# Fitting a minibinder to a DUF4325 domain

An exposed β-strand poses a double chemical problem. Its backbone offers hydrogen bonds that demand precise alignment, while its side chains need partners of suitable shape and polarity. The site considered here, on a DUF4325 domain-containing protein from Chromatiaceae, presents such a strand, rich in aromatic rings and flanked by charged and polar residues.

Target sequence: MNPTPERQLVPLQHAAERHFFGMRHAAVPERERIEGFLSEGFEVVIDFAGAAVTQSFVDELVGRLILEQGPGVLQRLVFKNCTDDTRAILRFVAADRLDQYLKNNTH

Starting minibinder, 87 residues: MTLRDALLEFLGLDGPEGGSARVAELPDERVRITYVRHSKRGTEEETFTVTKEEFREVLREVKREVRRRGVDDPDVDMALEWLEEFL

Every structure and binding outcome below comes from prediction, and nothing has been measured.

The starting binder pairs its first strand with the target's backbone at Arg18 and Phe20, and lays its third helix against target Phe20 and the stretch from Ala52 to Ser56. All mutations are in the binder. Each mutant is made from, and compared with, the best design so far, called the baseline.

## 1. Binder positions 17 and 32

With aspartate in place of Glu17 and lysine in place of Arg32, binding probably persists unchanged. The shorter acid still rests against target His25, and lysine keeps arginine's salt bridge to the target's own Glu17. Preserving the charges seems sufficient, although binder Met78 loses touch with target Phe20 and Val53. Neither mutation is kept.

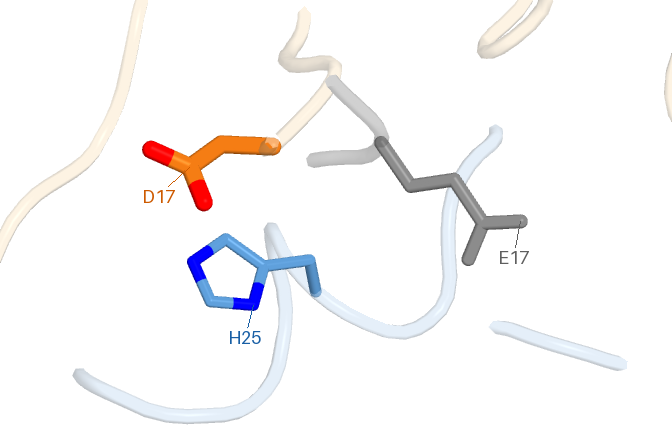
Aspartate in place of Glu17 near target His25, with the old side chain gray, the new one orange and target residues blue, as in all close-ups. Dashes in these pictures mark polar contacts in a single prediction; some don't hold up in repeat predictions, and the text doesn't count them.

## 2. Binder position 82

With histidine in place of Trp82, predicted binding goes up. In the third helix, tryptophan spans target Arg18, His19, Phe20 and Ala52, whereas histidine settles against Phe20, Ala52 and Val53. Elsewhere, binder Phe10 gains contact with target Phe21 and Gly22, and binder Gly19 forms a backbone hydrogen bond with that glycine. The smaller ring may let the surfaces seat better, despite some lost contacts at binder His38 and Met78. This mutant becomes the baseline.

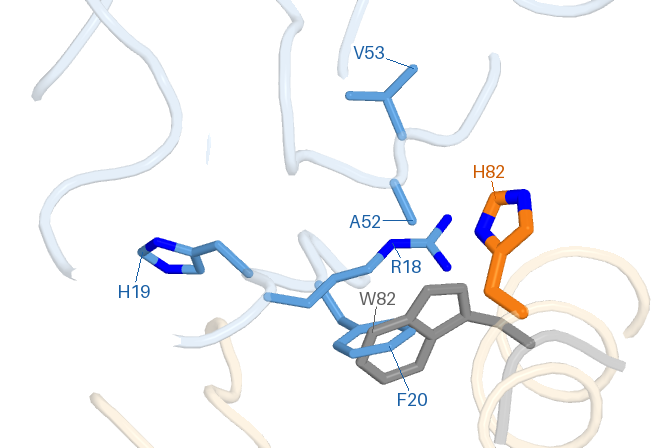
Histidine in place of Trp82, with target Arg18, His19, Phe20, Ala52 and Val53.

## 3. Binder position 10

Arginine in place of Phe10 is modeled next, and it appears to impair binding severely. From the first helix, phenylalanine covers target Phe20, Phe21 and Gly22. With arginine, the binder cannot be placed reliably, plausibly because a charged group is a poor cover for this nonpolar patch. Phe10 stays.

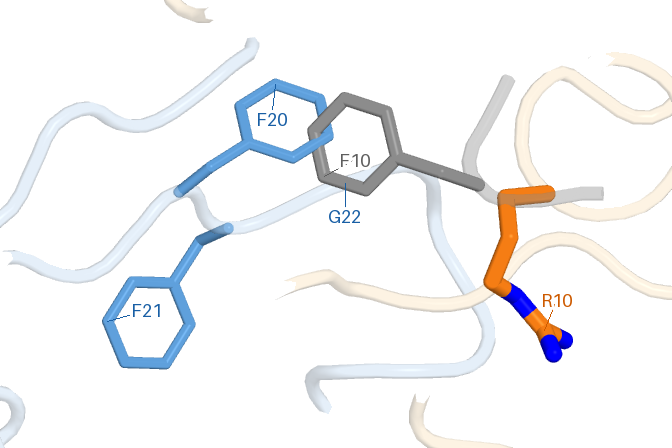
Arginine in place of Phe10, with target Phe20, Phe21 and Gly22.

## 4. Binder position 11

Carrying arginine in place of Leu11, the modeled complex appears far less stable than the baseline. Leucine only grazes target Met23, yet the mutant has no dependable binding arrangement. So light a contact hardly explains the loss; a charge here may disturb the packing of the binder's first helix. Leu11 stays.

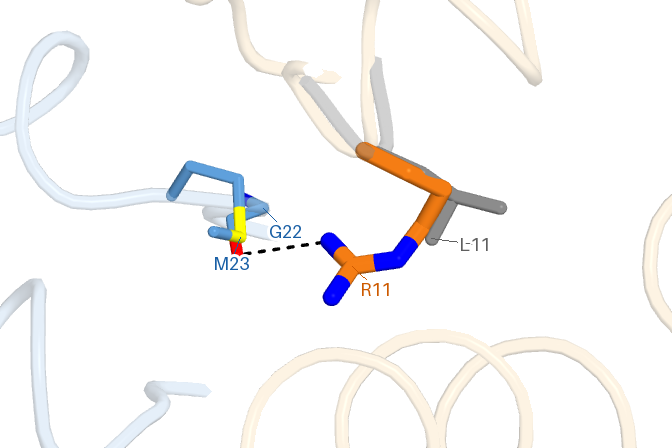
Arginine in place of Leu11, with target Gly22 and Met23.

## 5. Binder position 82

With phenylalanine in place of His82, affinity is estimated to be far lower than the baseline's. Histidine's fit against target Phe20, Ala52 and Val53 gives way to a complex too uncertain to interpret. Size alone is an unlikely cause, since the larger tryptophan is accommodated. Histidine and tryptophan both have a ring NH, so some polarity may matter. His82 stays.

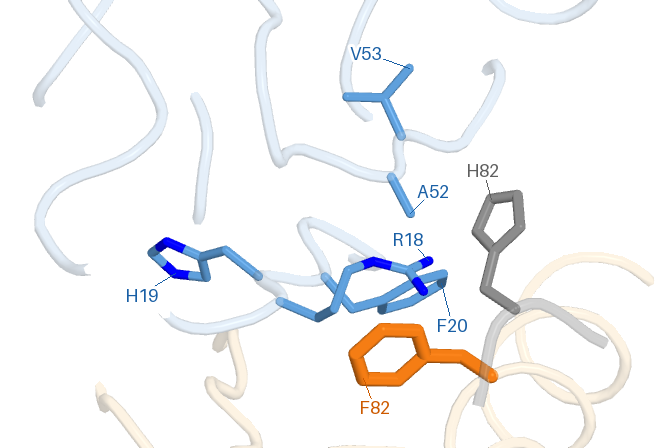
Phenylalanine in place of His82, with target Arg18, His19, Phe20, Ala52 and Val53.

## 6. Binder position 17

For this binder, tyrosine in place of Glu17 is predicted to hinder binding greatly. The loop glutamate touches and hydrogen-bonds to target His25, while tyrosine finds no lasting partner. The backbone bond from binder Gly19 to target Gly22 also disappears, and a new bond from binder His82 to the backbone of target Val53 does not make up the loss. In this arrangement, the acid may help hold the loop down. The mutation is dropped.

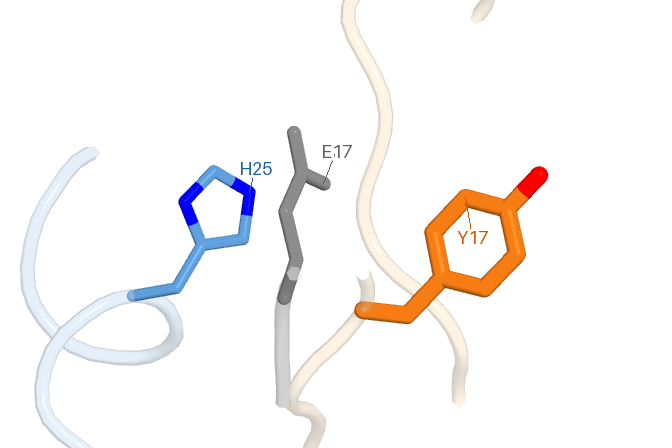
Tyrosine in place of Glu17, with target His25.

## 7. Binder position 18

With leucine in place of Gly18, binding probably deteriorates. Glycine scarcely meets target His25, whereas leucine reaches His25, Val28 and Pro29. However, the neighboring binder Gly19 loses its backbone bond to target Gly22. Glycine can adopt backbone angles that other residues resist, and the loop may need that freedom more than extra contact. Gly18 stays.

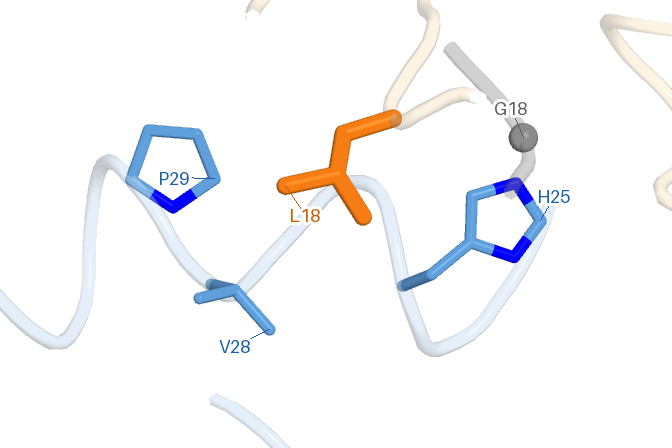
Leucine in place of Gly18, with target His25, Val28 and Pro29, and the old binder superposed on the new pose.

## 8. Binder position 12

With valine in place of Gly12, predicted binding goes down. This loop glycine brushes target Met23, but valine makes no persistent contact. The interface shifts: binder Phe10 trades target Phe20 and Gly22 for Met23, binder Ala21 gains a backbone bond with target Phe21, and binder Gly19 loses its bond. A branched side chain may distort the loop. Gly12 stays.

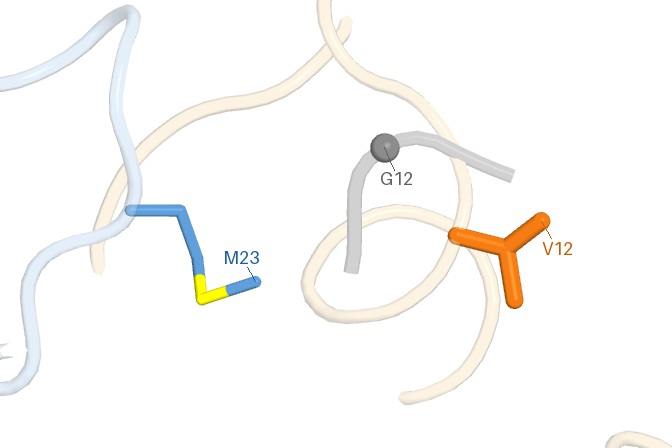
Valine in place of Gly12, with target Met23.

## 9. Binder positions 16 and 21

This model combines glutamate in place of Pro16 with methionine in place of Ala21, and the pair appears to enhance binding greatly. Loop position 16 stays clear of the target with either residue. In the first strand, alanine shares a backbone bond with target Phe20, while methionine only skims His19 and Phe20. Binder Asp75 gains a hydrogen bond to target Thr54, and binder Arg32 loses its salt bridge.

These contacts do not explain so large a gain, and neither mutation can be credited alone. Both enter the baseline.

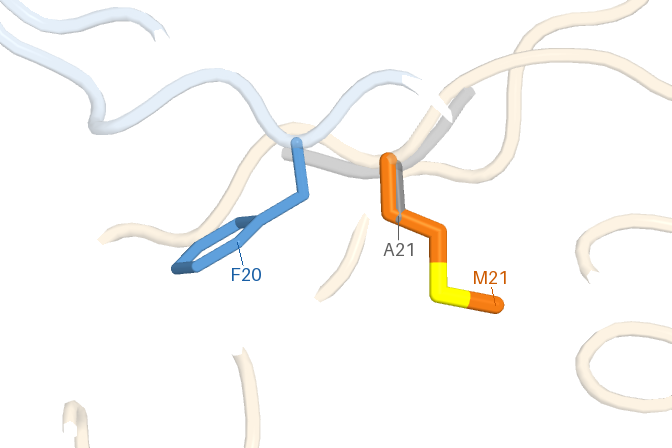
Methionine in place of Ala21, with target Phe20.

## 10. Binder position 22

Carrying tyrosine in place of Arg22, the modeled complex appears more stable than the baseline. On the first strand, arginine makes only glancing contact with target His14, Arg18 and His19. Tyrosine lies against Arg18 and Phe20, and binder Ala24 now meets Arg18 too. An aromatic ring suits both neighbors, and removing a positive charge near the target's arginine may also help. Tyr22 joins the baseline.

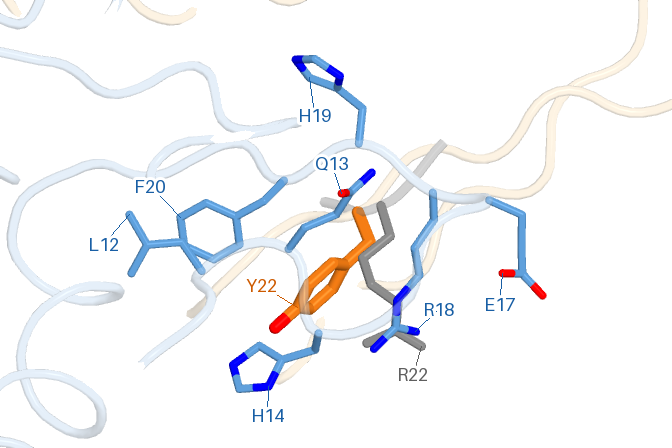
Tyrosine in place of Arg22, with target Leu12, Gln13, His14, Glu17, Arg18, His19 and Phe20.

## 11. Binder position 18

With leucine in place of Gly18, now in the updated binder, affinity is estimated to be lower than the baseline's. Glycine's faint touch on target His25 becomes firm contact with a hydrogen bond from the binder's backbone, but binder His38 leaves target Pro29. Local gains again accompany a loss elsewhere, consistent with a loop that prefers glycine. Gly18 stays.

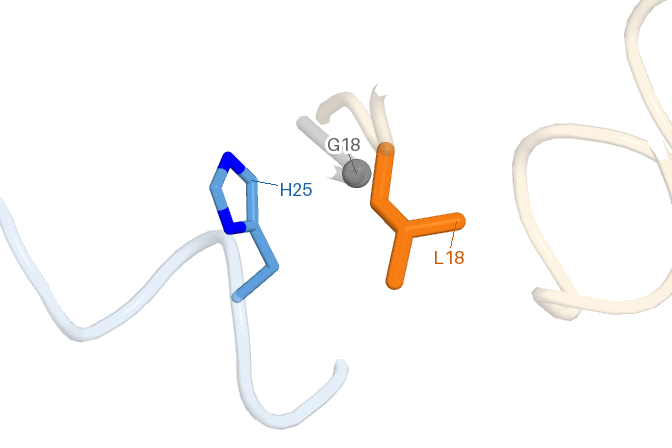
Leucine in place of Gly18, with target His25.

## 12. Binder position 75

For this binder, leucine in place of Asp75 is predicted to hinder binding. From the third helix, aspartate contacts target Met23, Thr54 and Ser56, hydrogen-bonding to the side chains of Thr54 and Ser56 and the backbone of Gln55 and Ser56. Leucine merely grazes these residues. A carboxylate suits the hydroxyls and backbone NH groups at the start of a helix, and a hydrocarbon presumably leaves them unsatisfied. Asp75 stays.

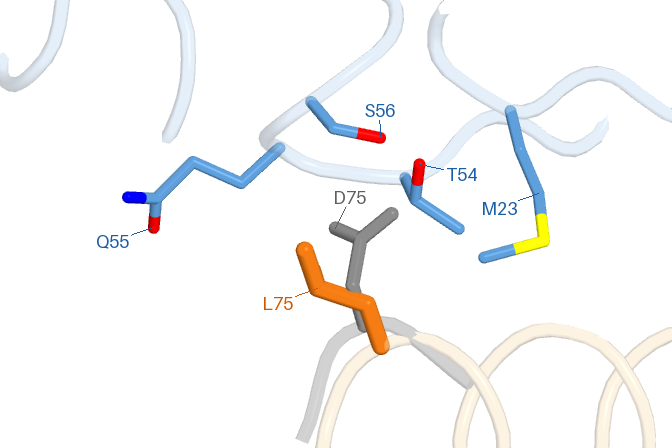
Leucine in place of Asp75, with target Met23, Thr54, Gln55 and Ser56.

## 13. Binder position 24

With glycine in place of Ala24, binding probably persists unchanged. Alanine, on the first strand, rests against target Arg18, while glycine only brushes Glu17 and Arg18. The methyl group seems to contribute little, and the baseline is retained.

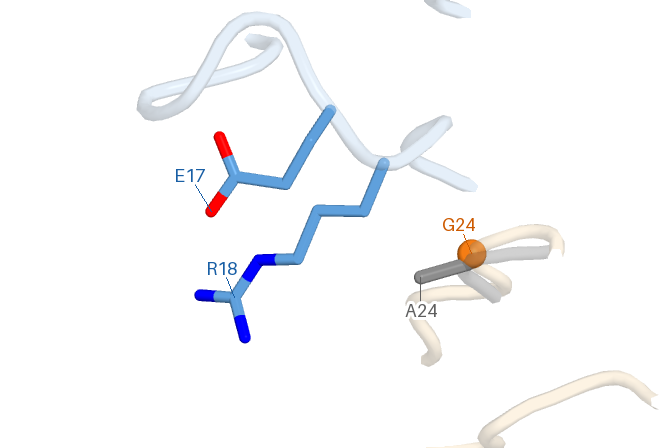
Glycine in place of Ala24, with target Glu17 and Arg18.

## 14. Binder position 11

With phenylalanine in place of Leu11, predicted binding stays put. Leucine now sits against target Met23, and phenylalanine does likewise. Set beside the arginine mutant, this suggests that nonpolar character matters more here than exact shape. The baseline keeps leucine.

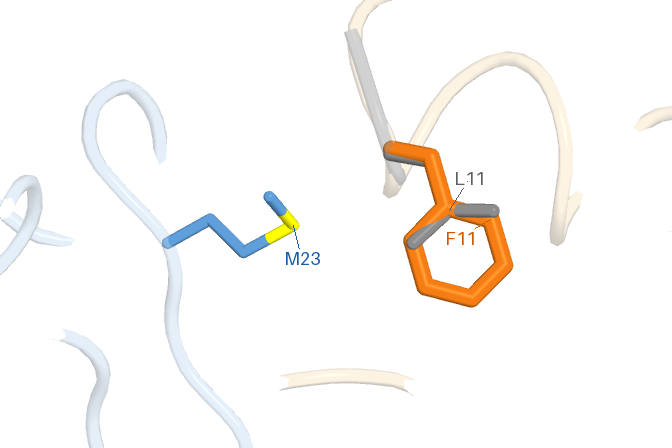
Phenylalanine in place of Leu11, with target Met23.

## 15. Binder position 17

Tryptophan in place of Glu17 is modeled here, and it appears to leave binding unaffected. Both side chains only skim target His25. The contrast with tyrosine may reflect the changed baseline, in which glutamate no longer has a hydrogen bond to lose. The mutation is not kept.

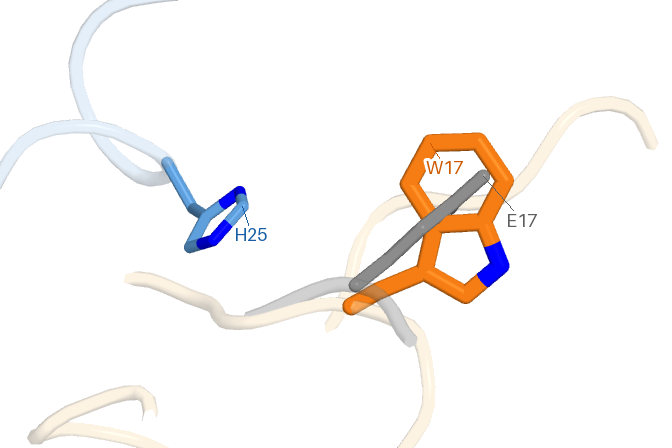
Tryptophan in place of Glu17, with target His25.

## 16. Binder position 76

Carrying leucine in place of Val76, the modeled complex appears as stable as the baseline. From the third helix, either residue makes marginal contact with target Met23, so the extra carbon seems to bury little more surface. Val76 stays.

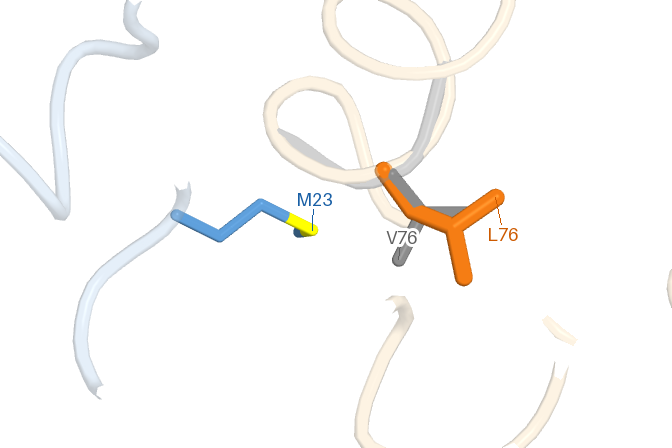
Leucine in place of Val76, with target Met23.

## 17. Binder positions 20 and 83

With aspartate in place of Ser20 and glycine in place of Leu83, affinity is estimated to be far lower than the baseline's. Serine, on the first strand, lightly touches target Phe20, Phe21 and Ala26; leucine, on the third helix, presses against Phe21. The mutant yields no trustworthy complex. Aspartate brings charge near aromatic rings, while glycine removes packing and can weaken a helix, so either or both could be responsible. Neither is kept.

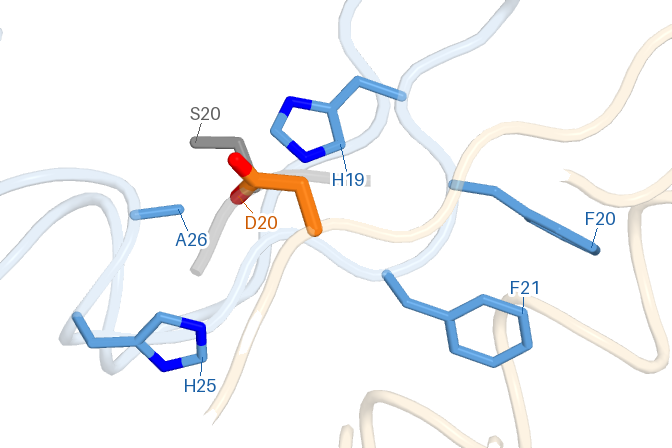
Aspartate in place of Ser20, with target His19, Phe20, Phe21, His25 and Ala26.

## 18. Binder position 86

For this binder, tyrosine in place of Phe86 is predicted to be binding-neutral. Near the end of the third helix, either ring lies against target His19 and Phe21. The added hydroxyl seems neither to obstruct nor to assist, and Phe86 stays.

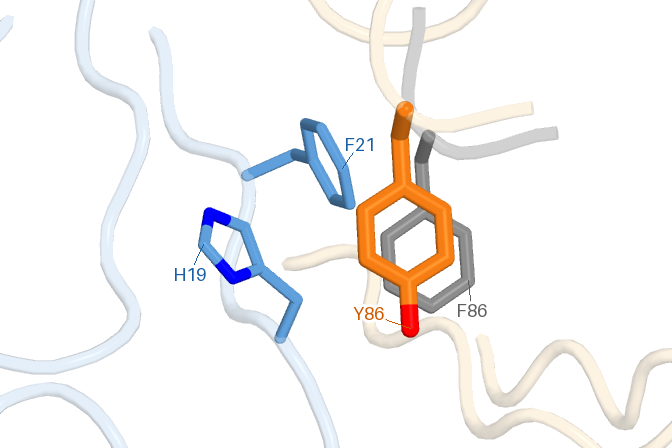
Tyrosine in place of Phe86, with target His19 and Phe21.

## 19. Binder position 83

With tyrosine in place of Leu83, binding probably deteriorates sharply. Tyrosine still meets target Phe21, but that residue loses its backbone bond with binder Met21 and its contact with binder Val23. Binder Phe10 also leaves target Gly22. New contacts, including hydrogen bonds from the binder's backbone to target His25, do not compensate. The larger ring may crowd Phe21 and disturb the strand pairing. Leu83 stays.

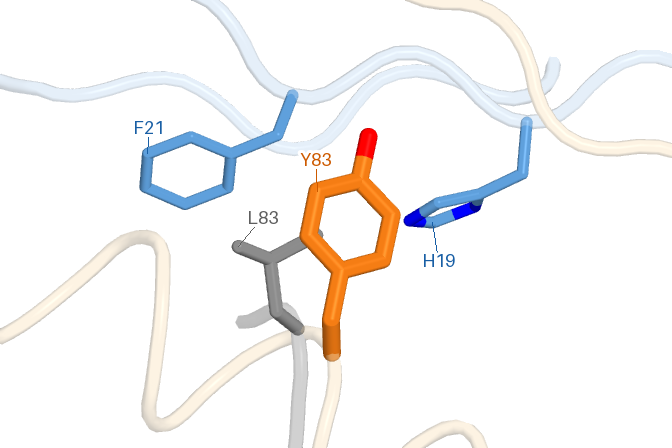
Tyrosine in place of Leu83, with target His19 and Phe21.

## What the target wants from a binder

The best design is mutant 10, which carries Glu16, Met21, Tyr22 and His82. Its interface is modeled with confidence, and it is predicted to bind far better than the starting binder.

Final sequence: MTLRDALLEFLGLDGEEGGSMYVAELPDERVRITYVRHSKRGTEEETFTVTKEEFREVLREVKREVRRRGVDDPDVDMALEHLEEFL

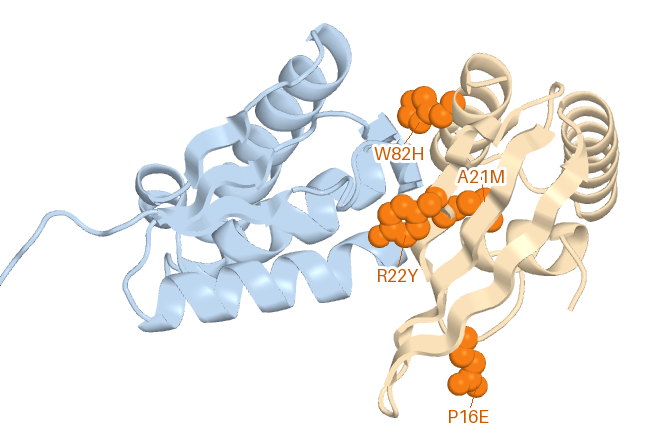
The whole final complex, with the target pale blue, the binder pale orange and side chains that differ from the start as orange spheres.

The predictions favor a paired strand surrounded by well-fitted nonpolar side chains. Binder Met21 and Val23 form backbone bonds with target Phe21 and His19, a pairing shifted by one residue from the start. Binder Phe10, Val23, His82, Leu83 and Phe86 gather around target Phe21, while Phe10, Leu11 and Ala79 cover target Met23. Position 11 accepts leucine or phenylalanine, and position 86 phenylalanine or tyrosine.

Around this core, the models prefer tyrosine at binder position 22, against target Arg18 and Phe20; histidine at 82, reaching target Ala52 through Thr54; and aspartate at 75, bonding to target Thr54 through Ser56. Glu16 and Met21 are supported only as a pair. Binder positions 24 and 76 tolerate the small changes tried, and tolerance at 17 seems to depend on its surroundings.

The predictions argue against arginine at binder positions 10 and 11, bulky replacements for the loop glycines at 12 and 18, leucine at 75, phenylalanine at 82, tyrosine at 83, and aspartate at 20 combined with glycine at 83. They favor preserving the backbone pairing and the aspartate's hydrogen bonds over simply adding contact.